# Editing a minibinder against a metallo-beta-lactamase domain protein

Our target is a metallo-beta-lactamase domain-containing protein from leotiomyceta.

Target sequence: MATIPVTRLPNTSIAAMKCPPGTKMHILDLGTLQVDESWILRGANASALSNKNPKNKRRDLIDLSALIEYPGVGRTLFETECAENIDVEWGAPLTDIFPRTGYSECQKLPAAIEATGNHISDVKAVIMGHLHLDHAGGLEHFVGTNVPIYTHE

Starting minibinder: GPGPRSFTIDPDSDDPEDAAALAIAVRRLEAAAESDDGEFDADMTREEYEILARVARRVVDAR

The two are predicted to dock like this:
């Protein structure tokens, strides 16, 4: 088993970071969700003496992933999309709180990957920042495979 | 419906934010590859999040 050397870059300055030649990153638009901002912003919609009935405000959440072409290694995928059928996987009340507001066929993960000239089977690793419903649904495409899934605590 | 919306960043870009975004993503890839059990410390600073967010928004915006 061959191991490709990977050098950890210092986390002291963004300007000092470098990438191997041939590295590419594709930022994939995987659709949108919407949520009342009180779910994502502490204190949003909180009442005050001068505003006892604040109006709520809903915010768009953009589902993005990054597909990295790293020389000598297959493709790596950061943060997958929501599941393709959130009504089945999430169910109410989550789909009422986080409705999907934009999700075309080209925003489904396999299609978005193919648009970059790659194929979902090229993915050798998936890196998740958090295991949220809006980011973890795409993992269904890797069930039953040996693709390692790396997570951040 | 619109076609695929993606944005490609490579190391030859003259845009310093492109280079920074790519380097941030590669750092996370390298940290994950070095992890012992598939868990790693790759907390991003606020500046790093803001850079990634600005670059990634180009996917949605027409510019």
């Amino acid at each position: 088993m061959a191991t490709i050397p990977v050098t950890r870059l210092p986390n002291t300055s963004i300007a000092a970071m470098k990438c191997p030649p041939g590295t590419k990153m594709h930022i994939l638009d995987l659709g949108t969700l919407q949520v009342d901002e009180s779910w994502i912003l502490r204190g949003a919609n909180a009442s005050a003496l001068s505003n006892k009935n604040p109006k709520n405000k809903r915010r768009d959440l953009i589902d993005l992933s990054a597909l990295i072409e790293y020389p000598g290694v297959g493709r790596t995928l950061f943060e997958t999309e929501c599941a393709e059928n959130i009504d089945v996987e999430w169910g109410a009340p989550l789909t009422d709180i986080f409705p999907r507001t934009g999700y075309s066929e080209c925003q489904k993960l396999p299609a978005a990957i193919e648009a970059t000239g790659n194929h979902i089977s090229d993915v050798k690793a998936v890196i998740m920042g958090h295991l949220h419903l809006d980011h973890a649904g795409g993992l269904e495409h890797f069930v039953g495979t040996n693709v390692p899934i790396y997570t951040h605590e | 419906g619109p076609g695929p919306r993606s944005f490609t960043i490579d190391p030859d870009s003259d845009d310093p934010e492109d280079a920074a975004a790519l380097a941030i993503a590669v750092r996370r890839l390298e940290a994950a590859a070095e992890s012992d059990d598939g868990e790693f410390d790759a907390d991003m600073t606020r500046e790093e999040y803001e850079i990634l967010a600005r670059v990634a928004r180009r996917v949605v915006d027409a510019r």

Every structure and outcome we discuss is a computed prediction, with no affinity measurement behind it.

## Ser6→Trp

The binder bearing Ser6→Trp is predicted to engage the target about as tightly as the baseline, our best design so far, which for now is the starting sequence. Ser6 sits in the binder's first strand and rests against the target's Leu28. With the much larger tryptophan, the mutant cannot be placed reliably, so we cannot say what the ring touches. We keep serine.

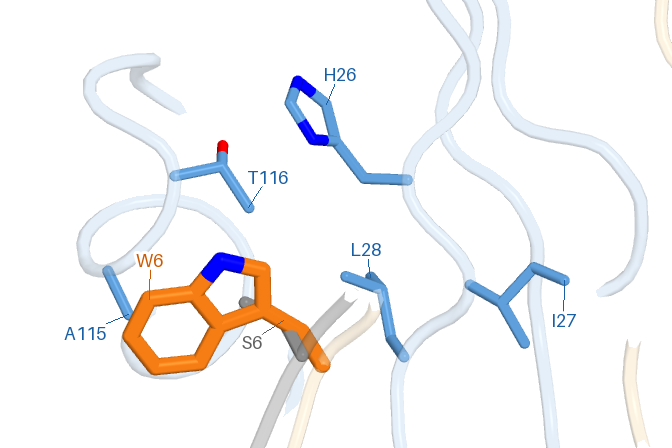
Ser6→Trp beside the target's His26, Ile27 and Leu28, with the old side chain in gray, the new one in orange and target residues in blue. In every panel, a dashed line is a polar contact in that particular model; the text follows the consensus of the predictions, so the two can differ.

## Phe7→Leu

For Phe7→Leu, the predicted effect on binding is favorable. This strand residue pairs with the target's Ile27 through a backbone hydrogen bond. Leucine preserves that bond and also brings its side chain against Ile27, which phenylalanine does not. Added hydrophobic contact is a plausible reason for the gain, and this mutant becomes the baseline.

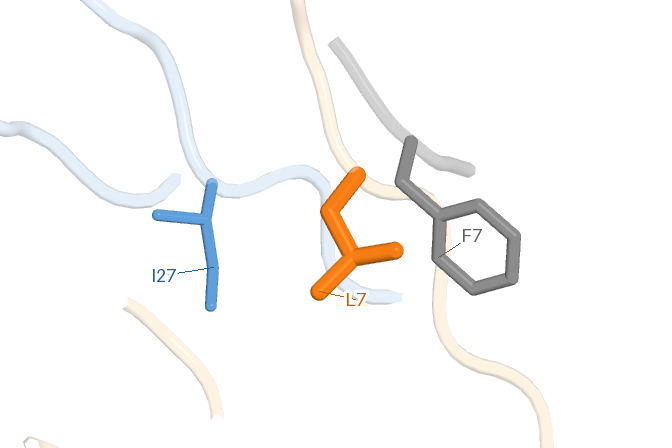
Phe7→Leu with the target's Ile27.

## Leu7→Tyr and Ala23→Lys

Carrying Leu7→Tyr and Ala23→Lys, the binder improves on the baseline in predicted binding. Tyrosine retains both the backbone bond and the side-chain contact with the target's Ile27.

The visible change is in the binder's first helix, where Ala23 has no lasting contact. Lysine reaches the target's Ile14 and Met17 and hydrogen-bonds to the Met17 backbone. Its long carbon chain suits hydrophobic neighbors, while its amine can donate to a carbonyl. That may explain the gain, but we cannot separate the two edits. Both go forward.

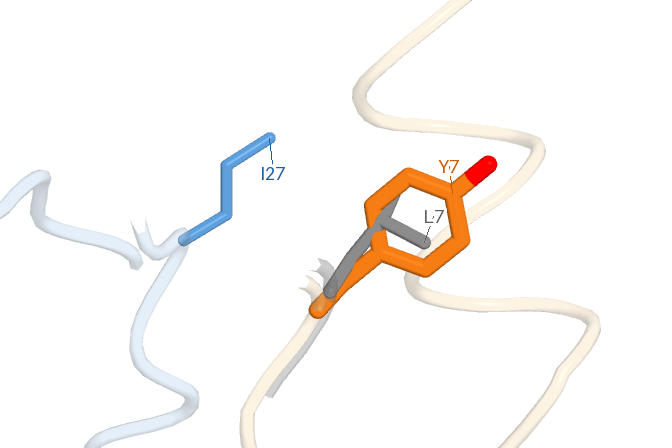
Leu7→Tyr with the target's Ile27.

## Glu34→Asp, Asp43→Glu and Glu48→Val

With Glu34→Asp, Asp43→Glu and Glu48→Val, the binder is expected to hold the target less tightly than the baseline does. Glu34, in the first helix, forms a salt bridge with the target's Arg8, which the shorter aspartate only grazes. Loop residue 43 loses its faint contact with the target's His152. In the second helix, residue 48 trades a glancing contact with the target's Ile14 for hydrophobic contact with Phe78.

Elsewhere, the binder gains a few contacts, but its Arg63 leaves the target's Asp29. The losses may outweigh the gains, though no single edit can be blamed. The baseline stands.

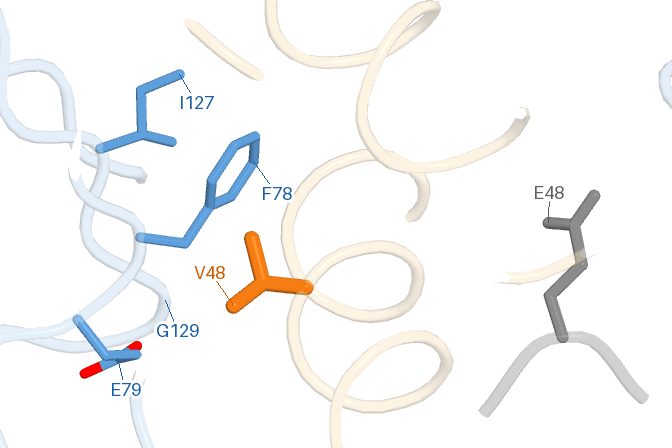
Glu48→Val near the target's Phe78, Glu79, Ile127 and Gly129, with the old binder superposed on the new pose.

## Arg5→His and Asp43→Ala

Together, Arg5→His and Asp43→Ala have a favorable effect on computed binding. In the loop before the first strand, histidine does what arginine does: it makes a backbone hydrogen bond with the target's Asp29 and lies against Cys106 and Gln107. Alanine, like aspartate, just brushes the target's His152.

The binder's Val59 gains contact with the target's Asp29, but so small a change hardly explains the result. We carry both edits forward.

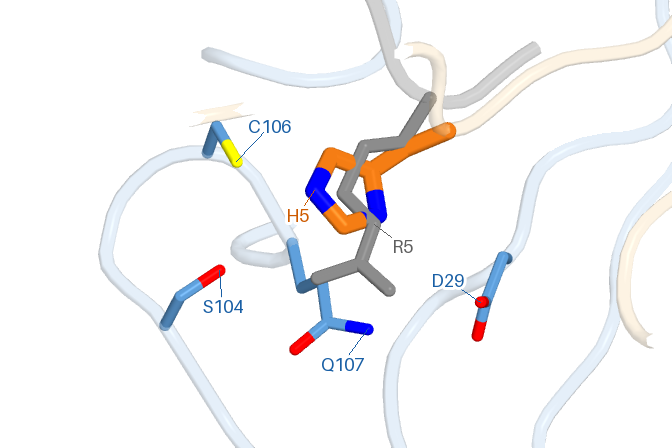
Arg5→His among the target's Asp29, Ser104, Cys106 and Gln107.

## Tyr7→Met and Gly38→Gln

Carrying Tyr7→Met and Gly38→Gln, the binder is severely impaired in predicted binding. Both positions keep their backbone hydrogen bonds, strand residue 7 to the target's Ile27 and loop residue 38 to its Thr151. Methionine, however, loses the side-chain contact with Ile27.

Although new contacts appear elsewhere, the binder's Lys23 gives up the target's Ile14 and its bond to Met17, and the binder's Pro11 leaves the target's Thr23. Glycine also permits backbone angles that glutamine finds costly, so either edit could be responsible. We keep neither.

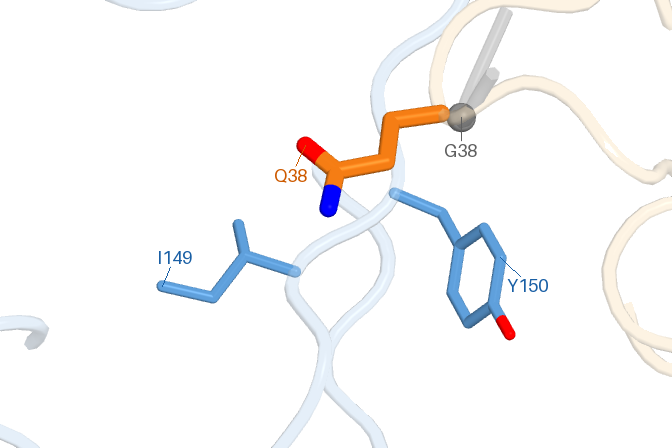
Gly38→Gln near the target's Ile149 and Tyr150.

## Asp41→Phe

The binder bearing Asp41→Phe is predicted to engage the target far less tightly than the baseline does. Neither side chain at this loop position makes a consistent contact with the target, so the interface offers no explanation. Aspartate may help shape the binder's own loop, but that is conjecture. Asp41 stays.

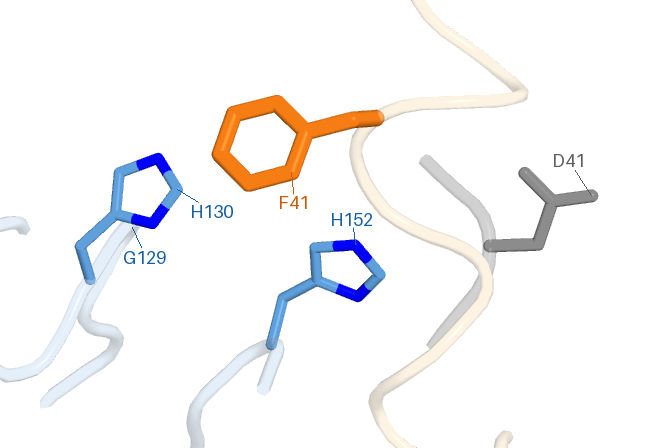
Asp41→Phe near the target's Gly129, His130 and His152, with the old binder superposed on the new pose.

## Pro11→Asp

For Pro11→Asp, the modelled effect on binding is essentially null. Pro11, in the loop after the first strand, touches the target's Thr23. Aspartate extends that contact to Pro21 and Gly22, hydrogen-bonds to the Gly22 backbone and pairs backbone to backbone with Thr23. The binder's Asp10 also meets the target's Lys24.

Why no gain? Perhaps losing proline's rigidity and shedding water from a charged group offset the new bonds. The baseline is unchanged.

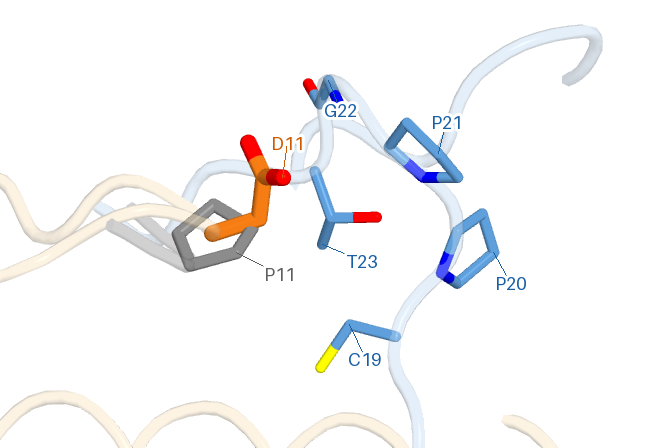
Pro11→Asp beside the target's loop from Cys19 to Thr23.

## Ile9→His and Tyr49→Thr

With Ile9→His and Tyr49→Thr, the binder falls far below the baseline in predicted binding. Ile9 belongs to the first strand and makes a backbone hydrogen bond with the target's Met25, while Tyr49, in the second helix, has no steady partner on the target.

No trustworthy pose emerges for the mutant. Isoleucine favors strand geometry, and a polar ring may serve less well there, but losing the tyrosine could matter too. Both edits are dropped.

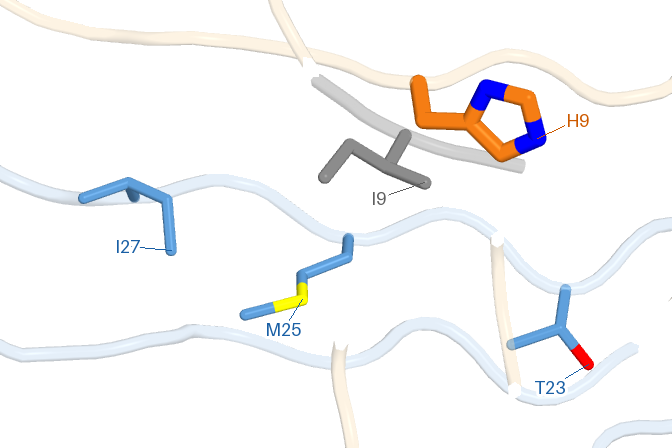
Ile9→His near the target's Thr23, Met25 and Ile27.

## Tyr7→Leu and Gly38→Glu

The binder bearing Tyr7→Leu and Gly38→Glu is expected to grip the target less tightly than the baseline does. Leucine keeps both kinds of contact with the target's Ile27. Glutamate loses the loop's backbone bond to the target's Thr151 and merely skims Tyr150 and Thr151.

Both replacements of Gly38 accompany a decline, which hints that this loop prefers glycine. Each comes with an edit at position 7, however, so the question stays open. We retain the baseline.

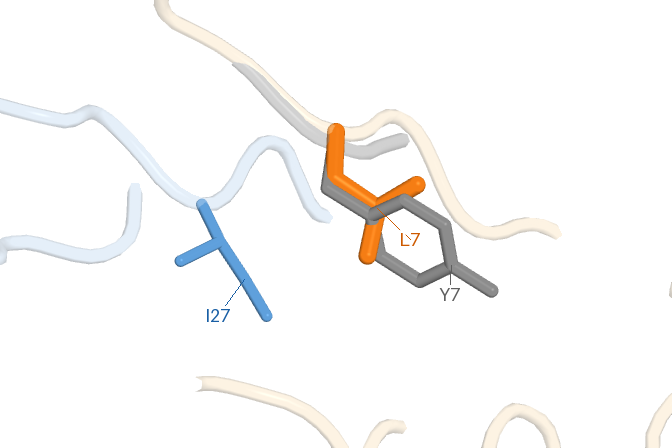
Tyr7→Leu with the target's Ile27.

## Ala32→Leu and Ala43→Gly

The computed effect of Ala32→Leu and Ala43→Gly on binding is unfavorable. In the first helix, leucine meets the same target residues as alanine, Ile127 and Tyr150. Glycine at loop position 43 loses the light touch on the target's His152.

The pose shifts: the binder's Leu29 parts from the target's Ile68, while its Lys23 reaches the target's Cys19. Extra bulk at an already snug spot could displace the helix, or glycine could loosen the loop. Neither edit is kept.

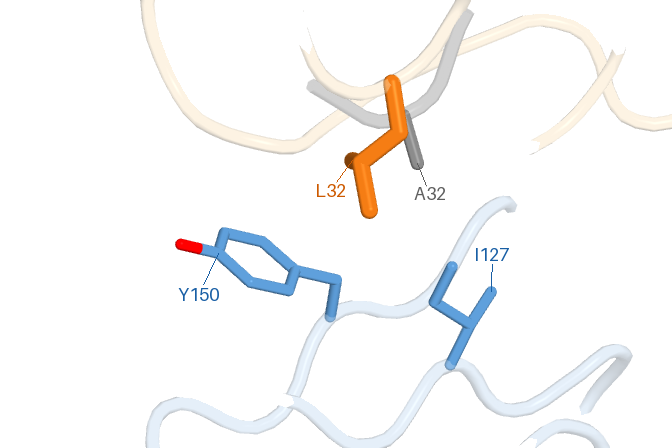
Ala32→Leu against the target's Ile127 and Tyr150.

## Leu22→Ile and Ser35→Phe

Carrying Leu22→Ile and Ser35→Phe, the binder is roughly unchanged in predicted binding. Leu22, in the first helix, lies against the target's Cys19 and Met25. Isoleucine keeps Met25 but exchanges Cys19 for Thr23 and Lys24. In the loop after that helix, serine skims the target's Tyr150, whereas phenylalanine settles against Thr7.

Meanwhile, the binder's Pro11 picks up the target's Cys19, and its Ala25 and Ala32 lose the target's Met25 and Ile127, respectively. This looks like an even trade, and the baseline stays.

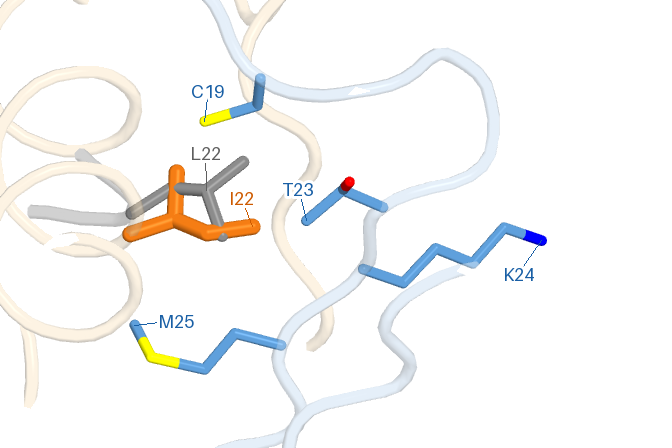
Leu22→Ile among the target's Cys19, Thr23, Lys24 and Met25.

## Ile9→Ala and Ile24→Thr

With Ile9→Ala and Ile24→Thr, the binder is modelled to engage the target far less tightly than the baseline does. In the baseline, Ile9 pairs with the backbone of the target's Met25, and Ile24, in the first helix, rests on the target's Ile14. Both edits remove hydrophobic bulk, and the mutant's placement is too uncertain to read contacts from.

Both mutants lacking Ile9 fare badly, suggesting that its side chain supports the strand, though each carries another edit. Both isoleucines remain.

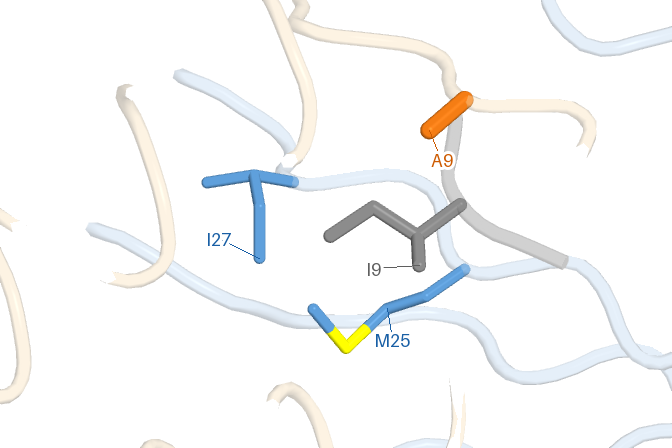
Ile9→Ala near the target's Met25 and Ile27.

## Val26→Met and Val59→Tyr

For Val26→Met with Val59→Tyr, the predicted effect on binding is strongly unfavorable. Val26, in the first helix, nestles among the target's Met17, Cys19 and Tyr70. Val59, in the second, lies against the target's Ile27 and Asp29.

The mutant yields no dependable pose. Both replacements are larger, so crowding at either site is a reasonable guess. We keep the valines.

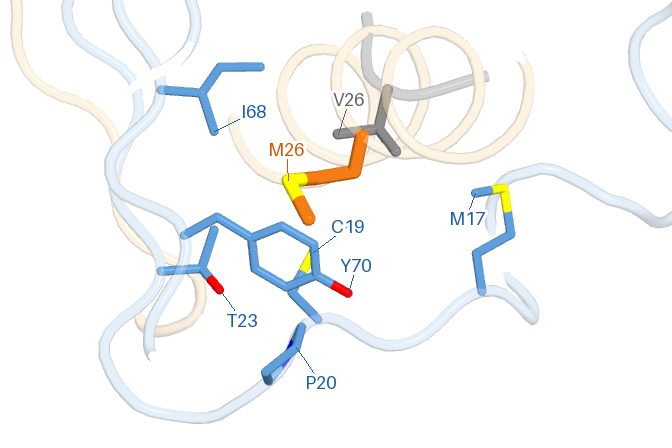
Val26→Met surrounded by the target's Met17, Cys19, Ile68 and Tyr70.

## Pro11→Asp, Ala25→Leu and Glu34→Ala

Carrying Pro11→Asp, Ala25→Leu and Glu34→Ala, the binder is improved over the baseline in predicted binding. Asp11 again adds contact with the target's Pro21 and hydrogen bonds to the backbone of Gly22 and Thr23. In the first helix, Ala25 touches only the target's Met25, while leucine spans Met25 and Phe78, a good hydrophobic match. Glu34 only grazes the target's Thr7 in this baseline, so alanine gives up little.

The pose shifts, and the binder's Asp10, Val26 and Arg27 gain the target's Lys24, Ile68 and Thr12 backbone, respectively. Because Pro11→Asp alone makes no clear difference, the gain probably needs at least one of its companions. Leu25 is an attractive candidate, but it is never tested alone. All three edits go forward.

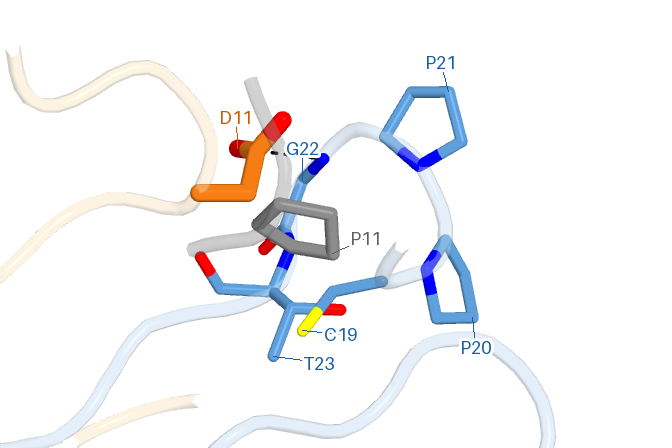
Pro11→Asp with the target's Pro21, Gly22 and Thr23.

## Asp41→Phe

The binder bearing Asp41→Phe is predicted to hold the target far less tightly than this new baseline does. Here the loop aspartate lightly touches the target's Val6, Thr7 and Arg8, whereas phenylalanine lies against His152.

Distant contacts change too. The binder's His5 moves a hydrogen bond from the target's Gln107 to Asp29, its Val26 loses the target's Met17, and its Arg27 loses the target's Pro10. With a large drop on both backgrounds, an indirect effect on the binder's shape seems plausible. We keep aspartate.

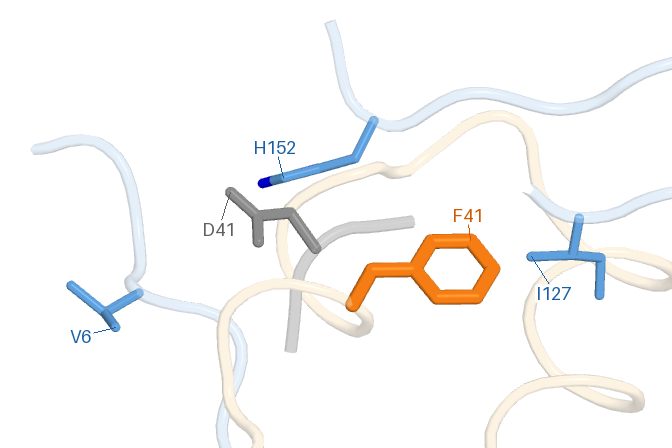
Asp41→Phe near the target's Val6, Ile127 and His152.

## The final design

The best design overall carries Arg5→His, Phe7→Tyr, Pro11→Asp, Ala23→Lys, Ala25→Leu, Glu34→Ala and Asp43→Ala. It is predicted to bind far better than the starting minibinder, and its interface is modelled with confidence.

Final sequence: GPGPHSYTIDDDSDDPEDAAALKILVRRLEAAAASDDGEFDAAMTREEYEILARVARRVVDAR

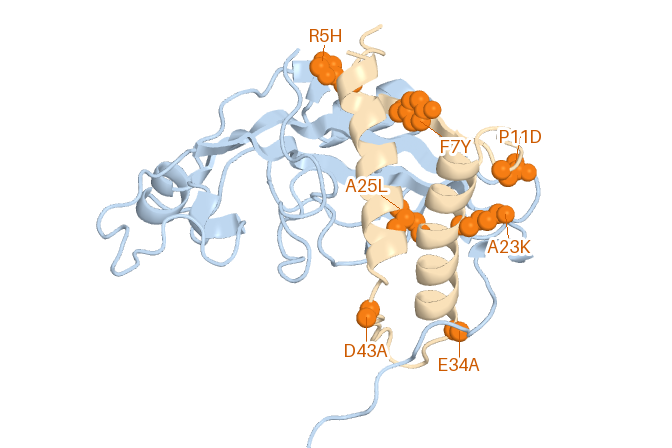
The whole final complex, with the target in pale blue, the binder in pale orange and the side chains that differ from the start as orange spheres.

## What this target wants from a binder

The predictions favor a binder that extends the target's strand, with binder residues 5, 7, 9 and 11 bonding to the backbone of the target's Asp29, Ile27, Met25 and Thr23. They favor a side chain at position 7 that also contacts Ile27, as leucine and tyrosine do, and they support keeping isoleucine at 9.

Beside that strand, the favored design presents a hydrophobic helix face. Its Leu22, Leu25, Val26 and Leu29 cover the target's Cys19, Met25, Ile68, Tyr70 and Phe78. The long Lys23 and Arg27 lie along the target's Ile14 and Met17 and hydrogen-bond to nearby backbone. The small Ala32 meets the target's Ile127, and the binder's Val59, Val60 and Arg63 add contacts around the target's Ile27, Ile62 and Asp29.

The clearest thing to avoid is phenylalanine at binder position 41. More tentatively, since these edits come in combinations, the predictions disfavor enlarging residues 26, 32 or 59, replacing Ile9 or Gly38, and trimming Ile24. Extra contacts are worth seeking, but on this target they do not by themselves ensure better predicted binding.